# Substitutions in a minibinder against a DUF2225 domain-containing protein

The target was a DUF2225 domain-containing protein from Agathobacter.

Target sequence: MHLMSGLNKFGLNPEDINDLYDEDKAAATGDAPVAAAVQTEDETDFVFAKNITCPVCDKSFQTLTVRTSRVRFLGSDDDFRPVYKGIDTIKYGVTSCPHCGYSAMNGDFVHVSGTQIRLLKEQVAAKFKPRSKSVPLLYSYDEAIDRFKLALFSAIVKRAMHSEKAYICLKLSWLYRGLLEQLASDCRSTDSEEFVSAQKSEKYYYEQALDGMTRAVETEHFPICGMNQDTVDLLLAQMNHKLGHLDVASKLVARVLVSKSASRHIKDKALDLKNEIIKKIRDVK

Starting binder sequence: SRLRRLKREVREAMAREYEKANEKVMAALDERGVDPTDYSPDDQMAVLAAIHGLAAPVLLKEFGGKSPELRELLIQLRRGEISYRYFSRQLNAM

Modelled complex:
């Protein structure tokens, strides 16, 4: 893990943004004003700068925040990566103090004990080089990834639960997936060093998320990251399937399908996954 | 065929009504302070069910008289008893 290598720079390259699977964009920018309602879907329209006070250093700063009423939910990937129209909201999921470097997912940022604050002061704030307080109009994938790496570093330092660290790793993997989608839309990028490096990072963080979530299930009480056991079992099945661990994925799917507590929505997704696993086994042969 | 046309019209109407319902659901989530950067899988499924549940009455009014099977599916979708994924599979199989 190269957490330290990415932490020297914030907003190094406010990389403009994902339109990777946006076939609507191609259709919208056509000759007809068919997508006039979707023109000006500039990502900056979905975010605003919000004032916040750092619980570690007590200094104020601004963080880009998603305008919930402005976004439109389109569903999710099989492993529950959310998809919104015209914005990858995951890029805005970390609050990061530019003064001291303390960073966490938005919902975790203010929840630090006195002991955790002491650890963060000693091991993050003392070493962190303060960054510009100016707030960009949007976060590039590079900036968002750096912010999540800082959140992971803070989580390790503050001795966060396995579930918090695993969830940050899952979000990092999903951000790399979004970056890969963006690079792939540029026809030549699949062999580039940037593309190959992002592929390795996506897989690395996905494996770390799977390992950490598996450990969390063994040691923590449900709900874990807002999920009951059936939902976590399905998530782990999807992750194992994606990593090619078909035997493990099959066992987890079977457990979800026989669960009396699992919702119909969860069982529907488990059945689809079962069919995907069967298909993949046939293709290997 | 007339059945194939009905299926297409239902899917197109659902797409239109999804757009309208999405706005209403997101506005309600905004009033509750929900952060769209961090939806749990359960929250995501609940949001989809809410959006399709708001869309289903409109489709029921327009298409409910055209097929008893479709009417029952739309009632179940409105009540949150089935997912849109299940609805779509049953629609295709009609």
């Amino acid at each position: 893990m190269h957490l330290m290598s990415g932490l020297n720079k914030f907003g190094l390259n406010p990389e403009d943004i994902n339109d990777l699977y946006d076939e609507d964009k191609a259709a919208a920018t056509g000759d007809a004003p068919v997508a006039a309602a979707v023109q000006t879907e500039d990502e900056t329209d979905f975010v605003f700068a919000k004032n916040i006070t750092c619980p570690v250093c007590d200094k104020s700063f601004q963080t880009l925040t998603v305008r919930t009423s402005r976004v439109r939910f389109l569903g999710s990937d099989d492993d529950f990566r959310p998809v919104y129209k015209g914005i990858d909201t995951i890029k805005y999921g970390v609050t990061s103090c530019p003064h001291c470097g303390y960073s966490a997912m938005n919902g975790d940022f203010v929840h630090v004990s006195g002991t955790q604050i002491r650890l963060l002061k000693e091991q993050v704030a003392a070493k962190f080089k303060p960054r510009s307080k100016s707030v960009p109009l949007l976060y590039s994938y590079d900036e968002a990834i750096d912010r999540f790496k800082l959140a992971l570093f803070s989580a390790i330092v503050k001795r966060a639960m396995h579930s918090e660290k695993a969830y940050i790793c899952l979000k990092l993997s999903w951000l790399y997936r979004g970056l890969l989608e963006q690079l792939a839309s540029d026809c030549r990028s699949t062999d580039s060093e940037e593309f190959v490096s992002a592929q390795k990072s996506e897989k690395y963080y996905y494996e770390q998320a799977l390992d950490g979530m598996t450990r969390a299930v063994e040691t923590e009480h449900f709900p874990i990251c807002g999920m009951n056991q059936d939902t976590v079992d399905l998530l782990l099945a999807q992750m194992n399937h994606k990593l090619g661990h078909l035997d493990v994925a099959s066992k987890l799917v079977a457990r979800v399908l026989v669960s009396k507590s699992a919702s119909r929505h969860i069982k529907d997704k488990a059945l689809d996954l079962k069919n995907e696993i069967i298909k993949k086994i046939r293709d290997v042969k | 065929s007339r059945l194939r046309r009905l299926k297409r019209e239902v899917r197109e109407a659902m797409a239109r009504e999804y757009e309208k319902a999405n706005e209403k659901v997101m506005a309600a989530l905004d009033e509750r302070g929900v952060d769209p950067t961090d939806y749990s899988p359960d929250d995501q499924m609940a949001v989809l069910a809410a959006i399709h549940g708001l869309a289903a009455p409109v489709l029921l009014k327009e298409f409910g008289g055209k097929s008893p099977e479709l009417r029952e599916l739309l009632i179940q979708l409105r009540r949150g008893e089935i997912s849109y994924r299940y609805f779509s599979r049953q629609l295709n199989a009609m």

All structures and outcomes below were computed predictions, not laboratory measurements.

## 1. Lys66Glu

With Lys66Glu in helix 2, predicted association with the target deteriorated. Neither side chain made a stable contact, so the cause was unclear. Elsewhere, new salt bridges formed, but binder Arg85 and Arg89 lost theirs to target Asp272 and Asp268, respectively. The starting design remained the parent sequence.

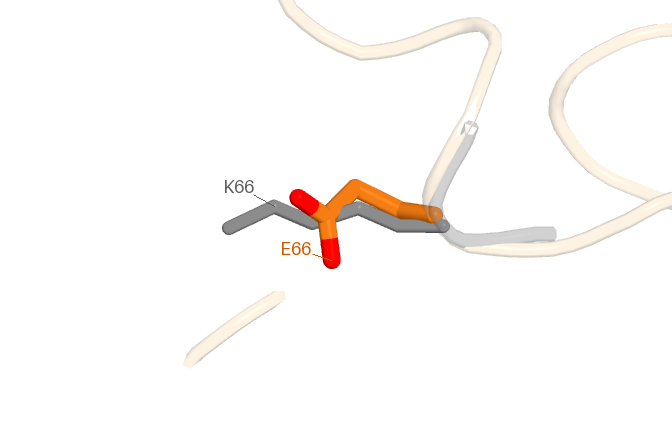
Lys66Glu, with the old side chain gray and the new one orange; target residues, blue in close-ups, were too distant to draw. In every panel, a dashed line is a polar contact in that particular model; a bond that most other predictions lack is treated as absent in the text.

## 2. Asp43Glu

Asp43Glu in helix 2 weakened predicted binding. Neither acid engaged the target steadily, but the binder moved, again losing those Arg85 and Arg89 salt bridges and gaining contacts elsewhere. Any effect was probably indirect, and the mutant was dropped.

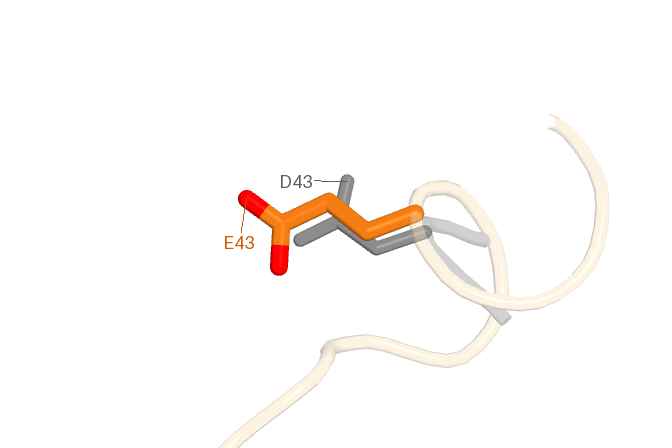
Asp43Glu, with no target residue near enough to draw.

## 3. His52Leu

The His52Leu mutant was predicted to bind better than the parent sequence. In helix 2, histidine had made no stable contact, and leucine only grazed target Pro33. Binder Arg85 gained a salt bridge to target Asp78, while Arg89 lost one to target Asp268. These contacts explained little, although leucine's helix-forming tendency may have helped. This mutant became the parent sequence.

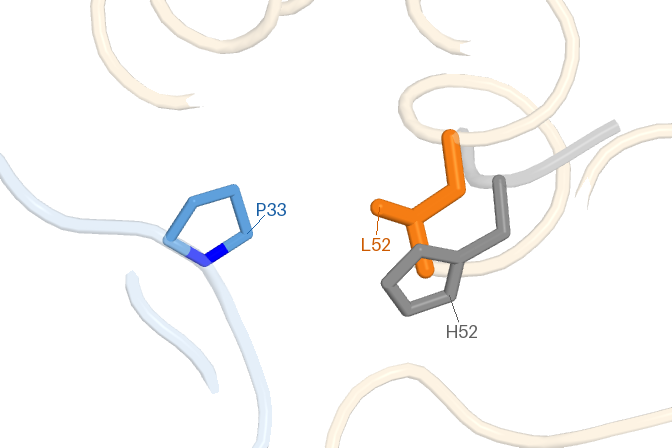
His52Leu with target Pro33.

## 4. Ala27Lys

Ala27Lys in helix 1 neither raised nor lowered predicted affinity. Like alanine, lysine only brushed target Ser69, so its length and charge found no apparent use. The substitution was not kept.

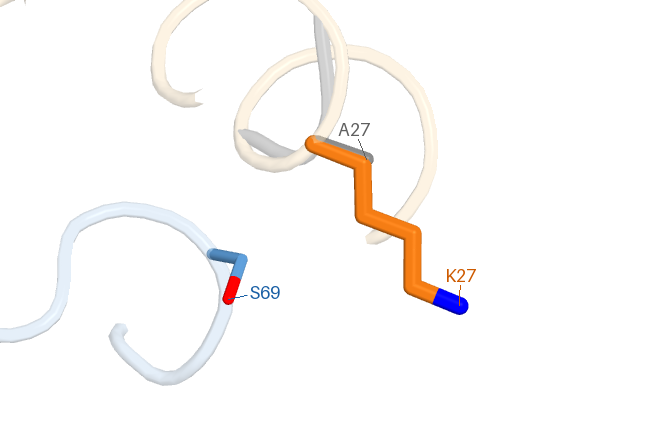
Ala27Lys with target Ser69.

## 5. Lys66Glu

In the Leu52 background, Lys66Glu likely left complex formation unaffected. This helix 2 position again lacked stable contacts, so the earlier penalty did not appear to reflect a general need for lysine. The parent sequence was retained.

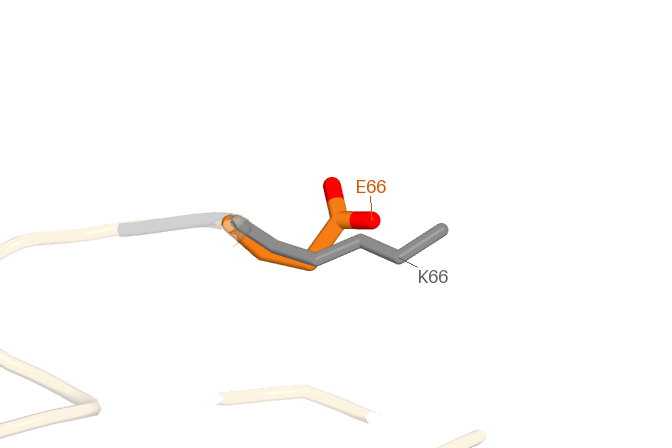
Lys66Glu, with no target residue within drawing range.

## 6. Glu81Gln

The loop substitution Glu81Gln was neutral for predicted binding and was not adopted. Both residues made only marginal contact with target Arg264, suggesting that the negative charge contributed little.

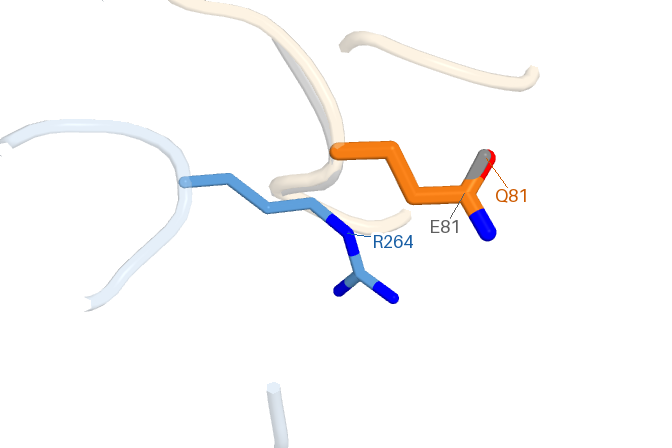
Glu81Gln with target Arg264.

## 7. Ala27Lys, Tyr39Leu and Pro57Ala

With Ala27Lys, Tyr39Leu and Pro57Ala together, predicted association improved and the binder shifted. In the loop, Tyr39 had only skimmed target Thr68, Tyr84 and Tyr167, whereas Leu39 packed against target Phe10, a natural partner for a hydrophobic side chain. Lys27 in helix 1 now rested on target Ser69, and binder Pro36 gained packing on target Tyr84. Position 57 made no stable contact before or after, although removing proline may have regularized helix 2.

Ala27Lys alone had been neutral, pointing to the other substitutions or the combination, but none could be credited individually. All three entered the parent sequence.

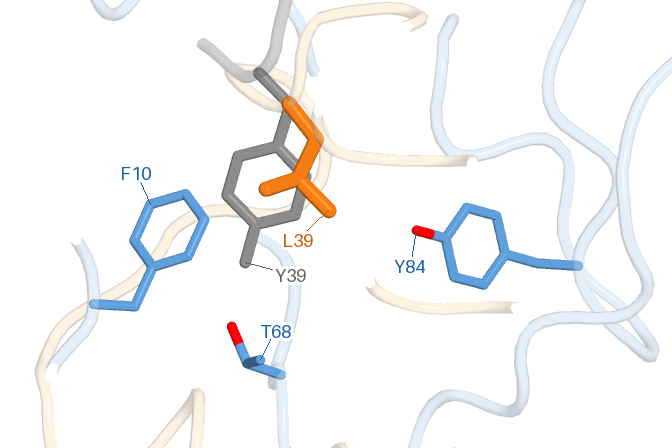
Tyr39Leu with target Phe10, Thr68 and Tyr84.

## 8. Lys27Leu

Predicted binding held steady with Lys27Leu in helix 1. The binder moved and packing on target Ser69 dwindled to a light touch, so that contact appeared dispensable. Lys27 stayed.

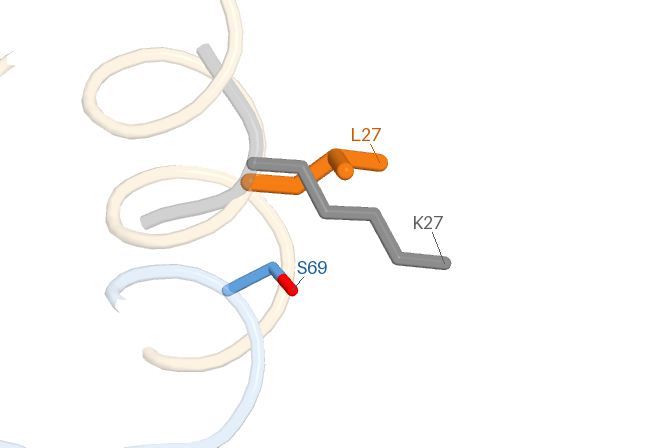
Lys27Leu with target Ser69.

## 9. Asp43Glu

The Asp43Glu mutant was predicted to bind as well as the parent sequence. By now, Asp43 in helix 2 formed a salt bridge with target Lys9 and packed on target Phe10. The longer glutamate kept neither contact as the binder shifted, suggesting that neither was essential. It was not adopted.

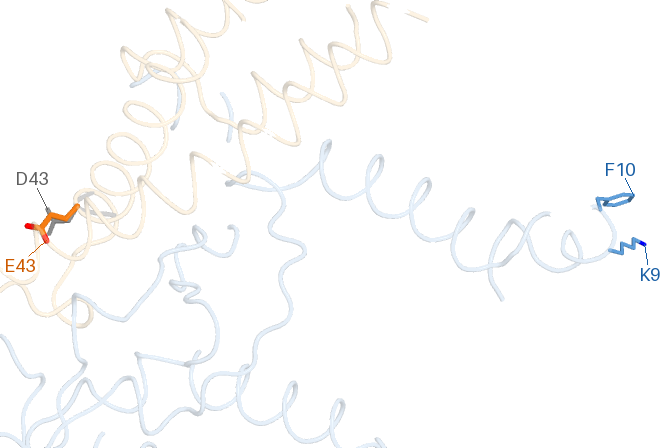
Asp43Glu with target Lys9 and Phe10.

## 10. Val34Ala, Pro36Gln and Leu48Val

Val34Ala, Pro36Gln and Leu48Val together lowered predicted affinity sharply. In the loop, Ala34 preserved valine's packing on target Phe10 and its backbone hydrogen bond to target Thr68. Gln36 kept proline's contacts with target Val66, Thr68 and Tyr84 and added hydrogen bonds to target Tyr84 and Thr89. Val48 in helix 2 still met target Phe73.

However, the binder shifted, and its Met26 and Gln44 lost packing on target Thr68 and Pro82, respectively. Smaller hydrophobic side chains and a less rigid loop may have outweighed the new hydrogen bonds, but no single cause was isolated. The mutant was discarded.

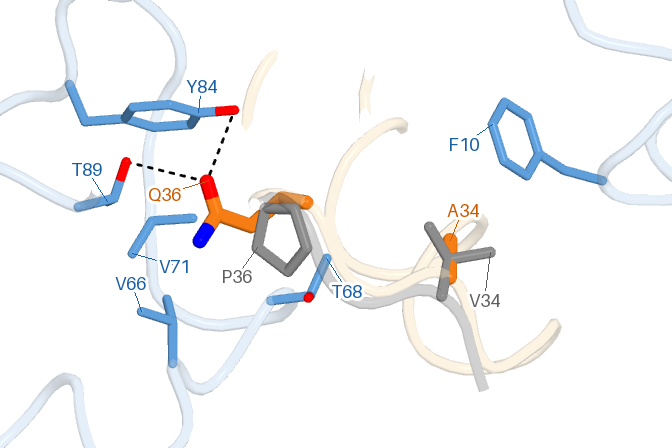
Pro36Gln and Val34Ala with target Phe10, Val66, Thr68, Val71, Tyr84 and Thr89.

## 11. Arg11Met

Arg11Met in helix 1 likely had no effect on complex formation and was not kept. Neither side chain engaged the target steadily. The binder moved and its Lys24 gained a salt bridge to target Asp24, without evident benefit.

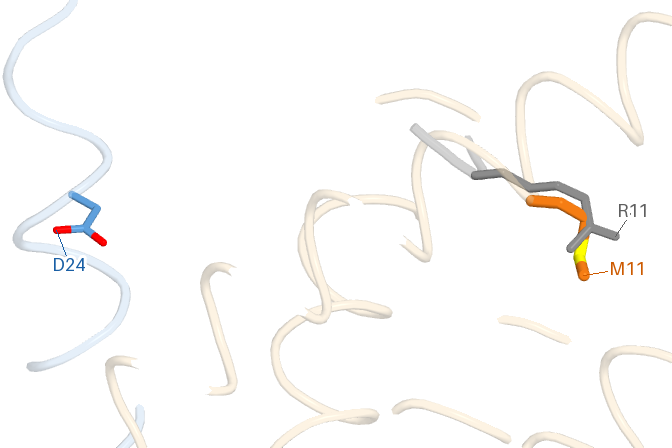
Arg11Met with target Asp24.

## 12. Lys27Arg, Asp43Arg and Asn92Gly

Lys27Arg, Asp43Arg and Asn92Gly were jointly neutral for predicted binding. In a shifted complex, Arg27 in helix 1 only brushed target Ser69, and Arg43 in helix 2 lost the contacts with target Lys9 and Phe10. Gly92 in helix 4 grazed target Glu23, where asparagine had made no stable contact. A new salt bridge from binder Glu19 to target Arg72 may have offset the losses. The parent sequence stood.

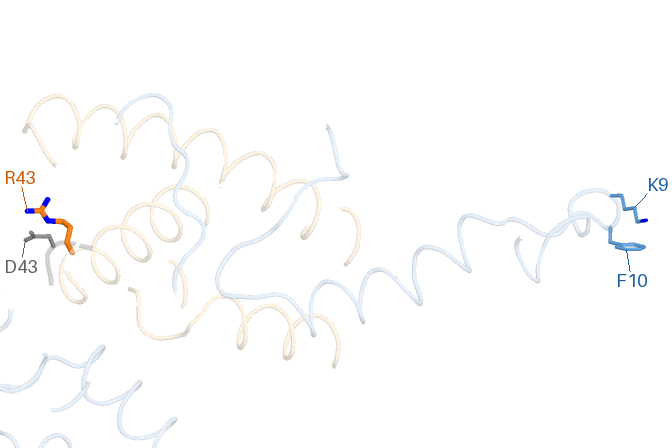
Asp43Arg with target Lys9 and Phe10.

## 13. Ala57Tyr

With Ala57Tyr in helix 2, predicted association held. The binder shifted, and tyrosine packed on target Tyr21, where alanine had lacked a partner. This aromatic contact brought no apparent gain, and Ala57 stayed.

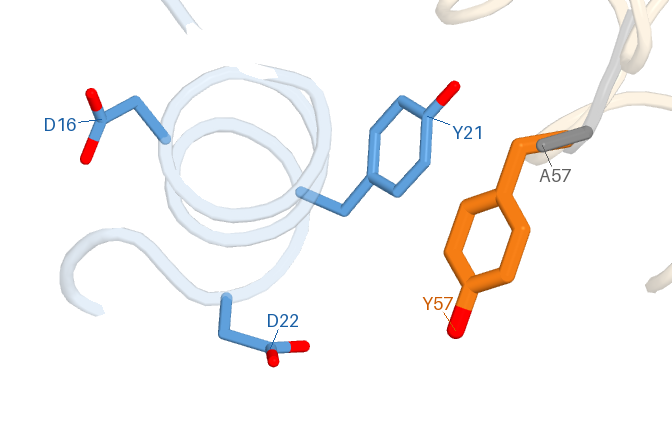
Ala57Tyr with target Asp16, Tyr21 and Asp22.

## 14. Arg32Gln, Gln44Glu and Asn92Asp

Predicted binding was unchanged by Arg32Gln, Gln44Glu and Asn92Asp, although the binder moved. Gln32 in helix 1 lost arginine's packing on target Gly11 and Leu12 and its hydrogen bonds to the backbone of target Phe10 and Gly11. Glu44 in helix 2 still packed on target Phe73 and Pro82 but lost the hydrogen bond to the target Phe80 backbone, plausibly because a carboxylate cannot donate one. Position 92 in helix 4 stayed unengaged. The mutant was not adopted.

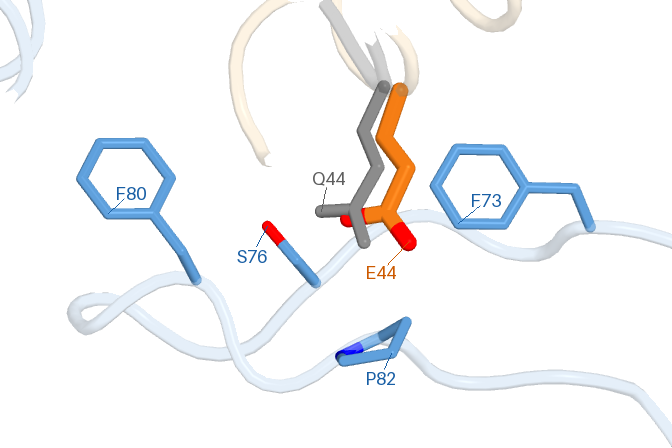
Gln44Glu with target Phe73, Ser76, Phe80 and Pro82.

## 15. Ala46Phe, Leu52Arg and Glu81Gly

The mutant carrying Ala46Phe, Leu52Arg and Glu81Gly was predicted to bind worse than the parent sequence. In helix 2, Ala46 had nestled against target Gly6 and Leu7, but phenylalanine made no stable contact, perhaps because it was too bulky. Arg52 exchanged a light touch on target Leu20 for a salt bridge to target Asp31, while Gly81 in the loop lost marginal contact with target Arg264.

The binder shifted, and its Tyr18 and Asp38 lost hydrogen bonds to the backbone of target Phe73 and Gly107, respectively. The substitutions' effects could not be separated, and none was kept.

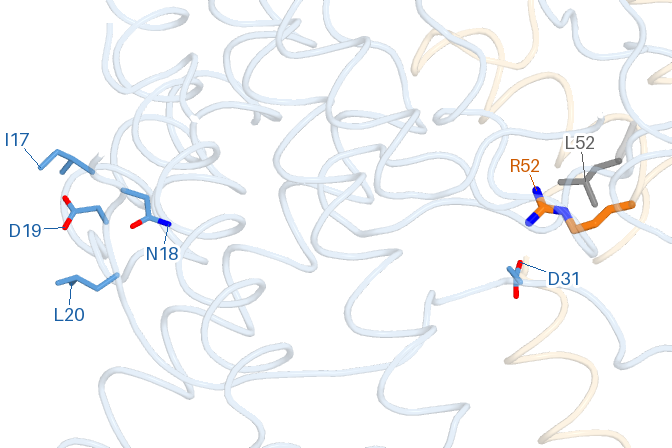
Leu52Arg with target Ile17, Asn18, Asp19, Leu20 and Asp31.

## 16. Arg85Glu

Arg85Glu in helix 4 left predicted affinity about the same. Charge reversal removed the salt bridge to target Asp272, but the repositioned binder gained packing on target Leu12, Leu20 and Tyr21, which may have compensated. Arg85 was retained.

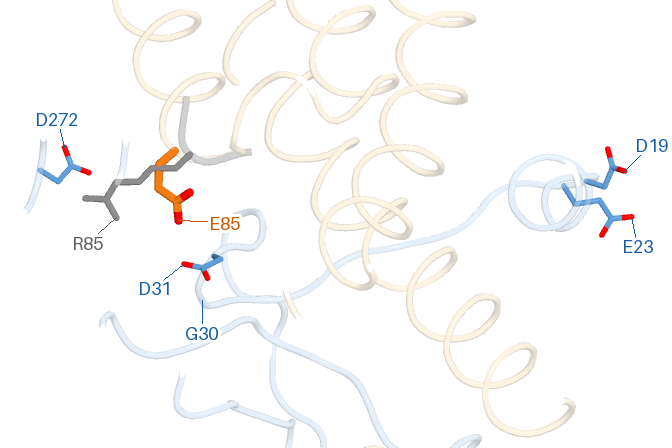
Arg85Glu with target Asp19, Glu23, Gly30, Asp31 and Asp272.

## 17. Ser40Phe, Leu77Ile and Arg78Ser

Ser40Phe, Leu77Ile and Arg78Ser likely left complex formation unaffected. As the binder shifted, loop residue 40 traded packing and a hydrogen bond at target Gly226 for packing on target Tyr167 and Cys225, possibly an even exchange. In helix 3, neither original residue had engaged the target; Ile77 remained unengaged and Ser78 only grazed target Leu3. The mutant was not adopted.

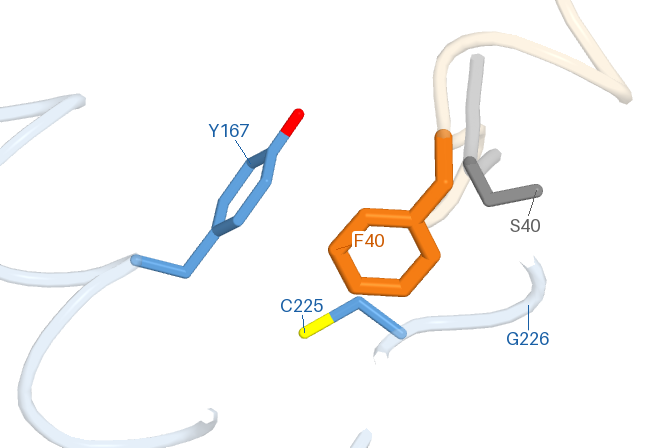
Ser40Phe with target Tyr167, Cys225 and Gly226.

## Final design and target preferences

The best design was mutant 7, carrying Ala27Lys, Tyr39Leu, His52Leu and Pro57Ala. It was predicted to bind better than the starting design, with a confidently modelled interface.

Final binder sequence: SRLRRLKREVREAMAREYEKANEKVMKALDERGVDPTDLSPDDQMAVLAAILGLAAAVLLKEFGGKSPELRELLIQLRRGEISYRYFSRQLNAM

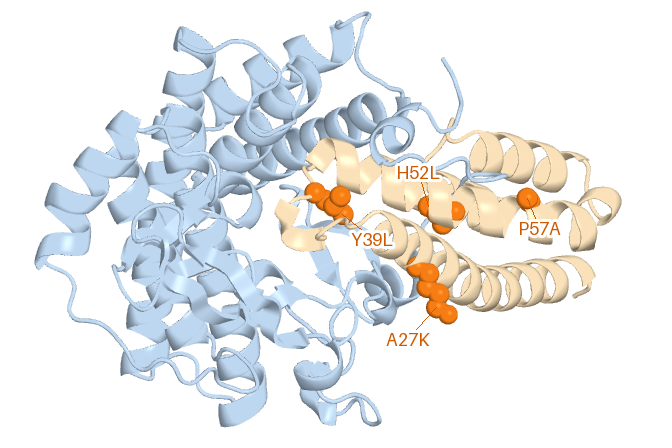
The final complex, with the target pale blue, the binder pale orange and substituted side chains as orange spheres.

The predictions favored hydrophobic packing from the loop and adjoining helices. Binder Leu29, Val34 and Leu39 covered target Phe10, Pro36 lay on target Val66, Thr68 and Tyr84, and Gln44 and Leu48 met target Phe73. Small Ala46 fitted against target Gly6 and Leu7. Leucine was preferred to histidine at position 52, the only gain traced to a single substitution.

Several other interface positions were never varied. Binder Pro41 and Met45 packed on target Phe80, while polar residues supplied hydrogen bonds: Tyr18 and Asn22 to the target Phe73 backbone, Asp35 and Thr37 to target Asn106, and Asp42 to target Thr231.

Binder positions 11, 27 and 85 tolerated changes of charge, and position 57 accepted either alanine or tyrosine. The predictions argued against shrinking Val34 and Leu48 while replacing Pro36, and against combining a bulky residue 46 with Arg52 and Gly81. Both combinations added polar contacts yet weakened predicted binding, which suggested preserving close hydrophobic fit before adding hydrogen bonds or salt bridges.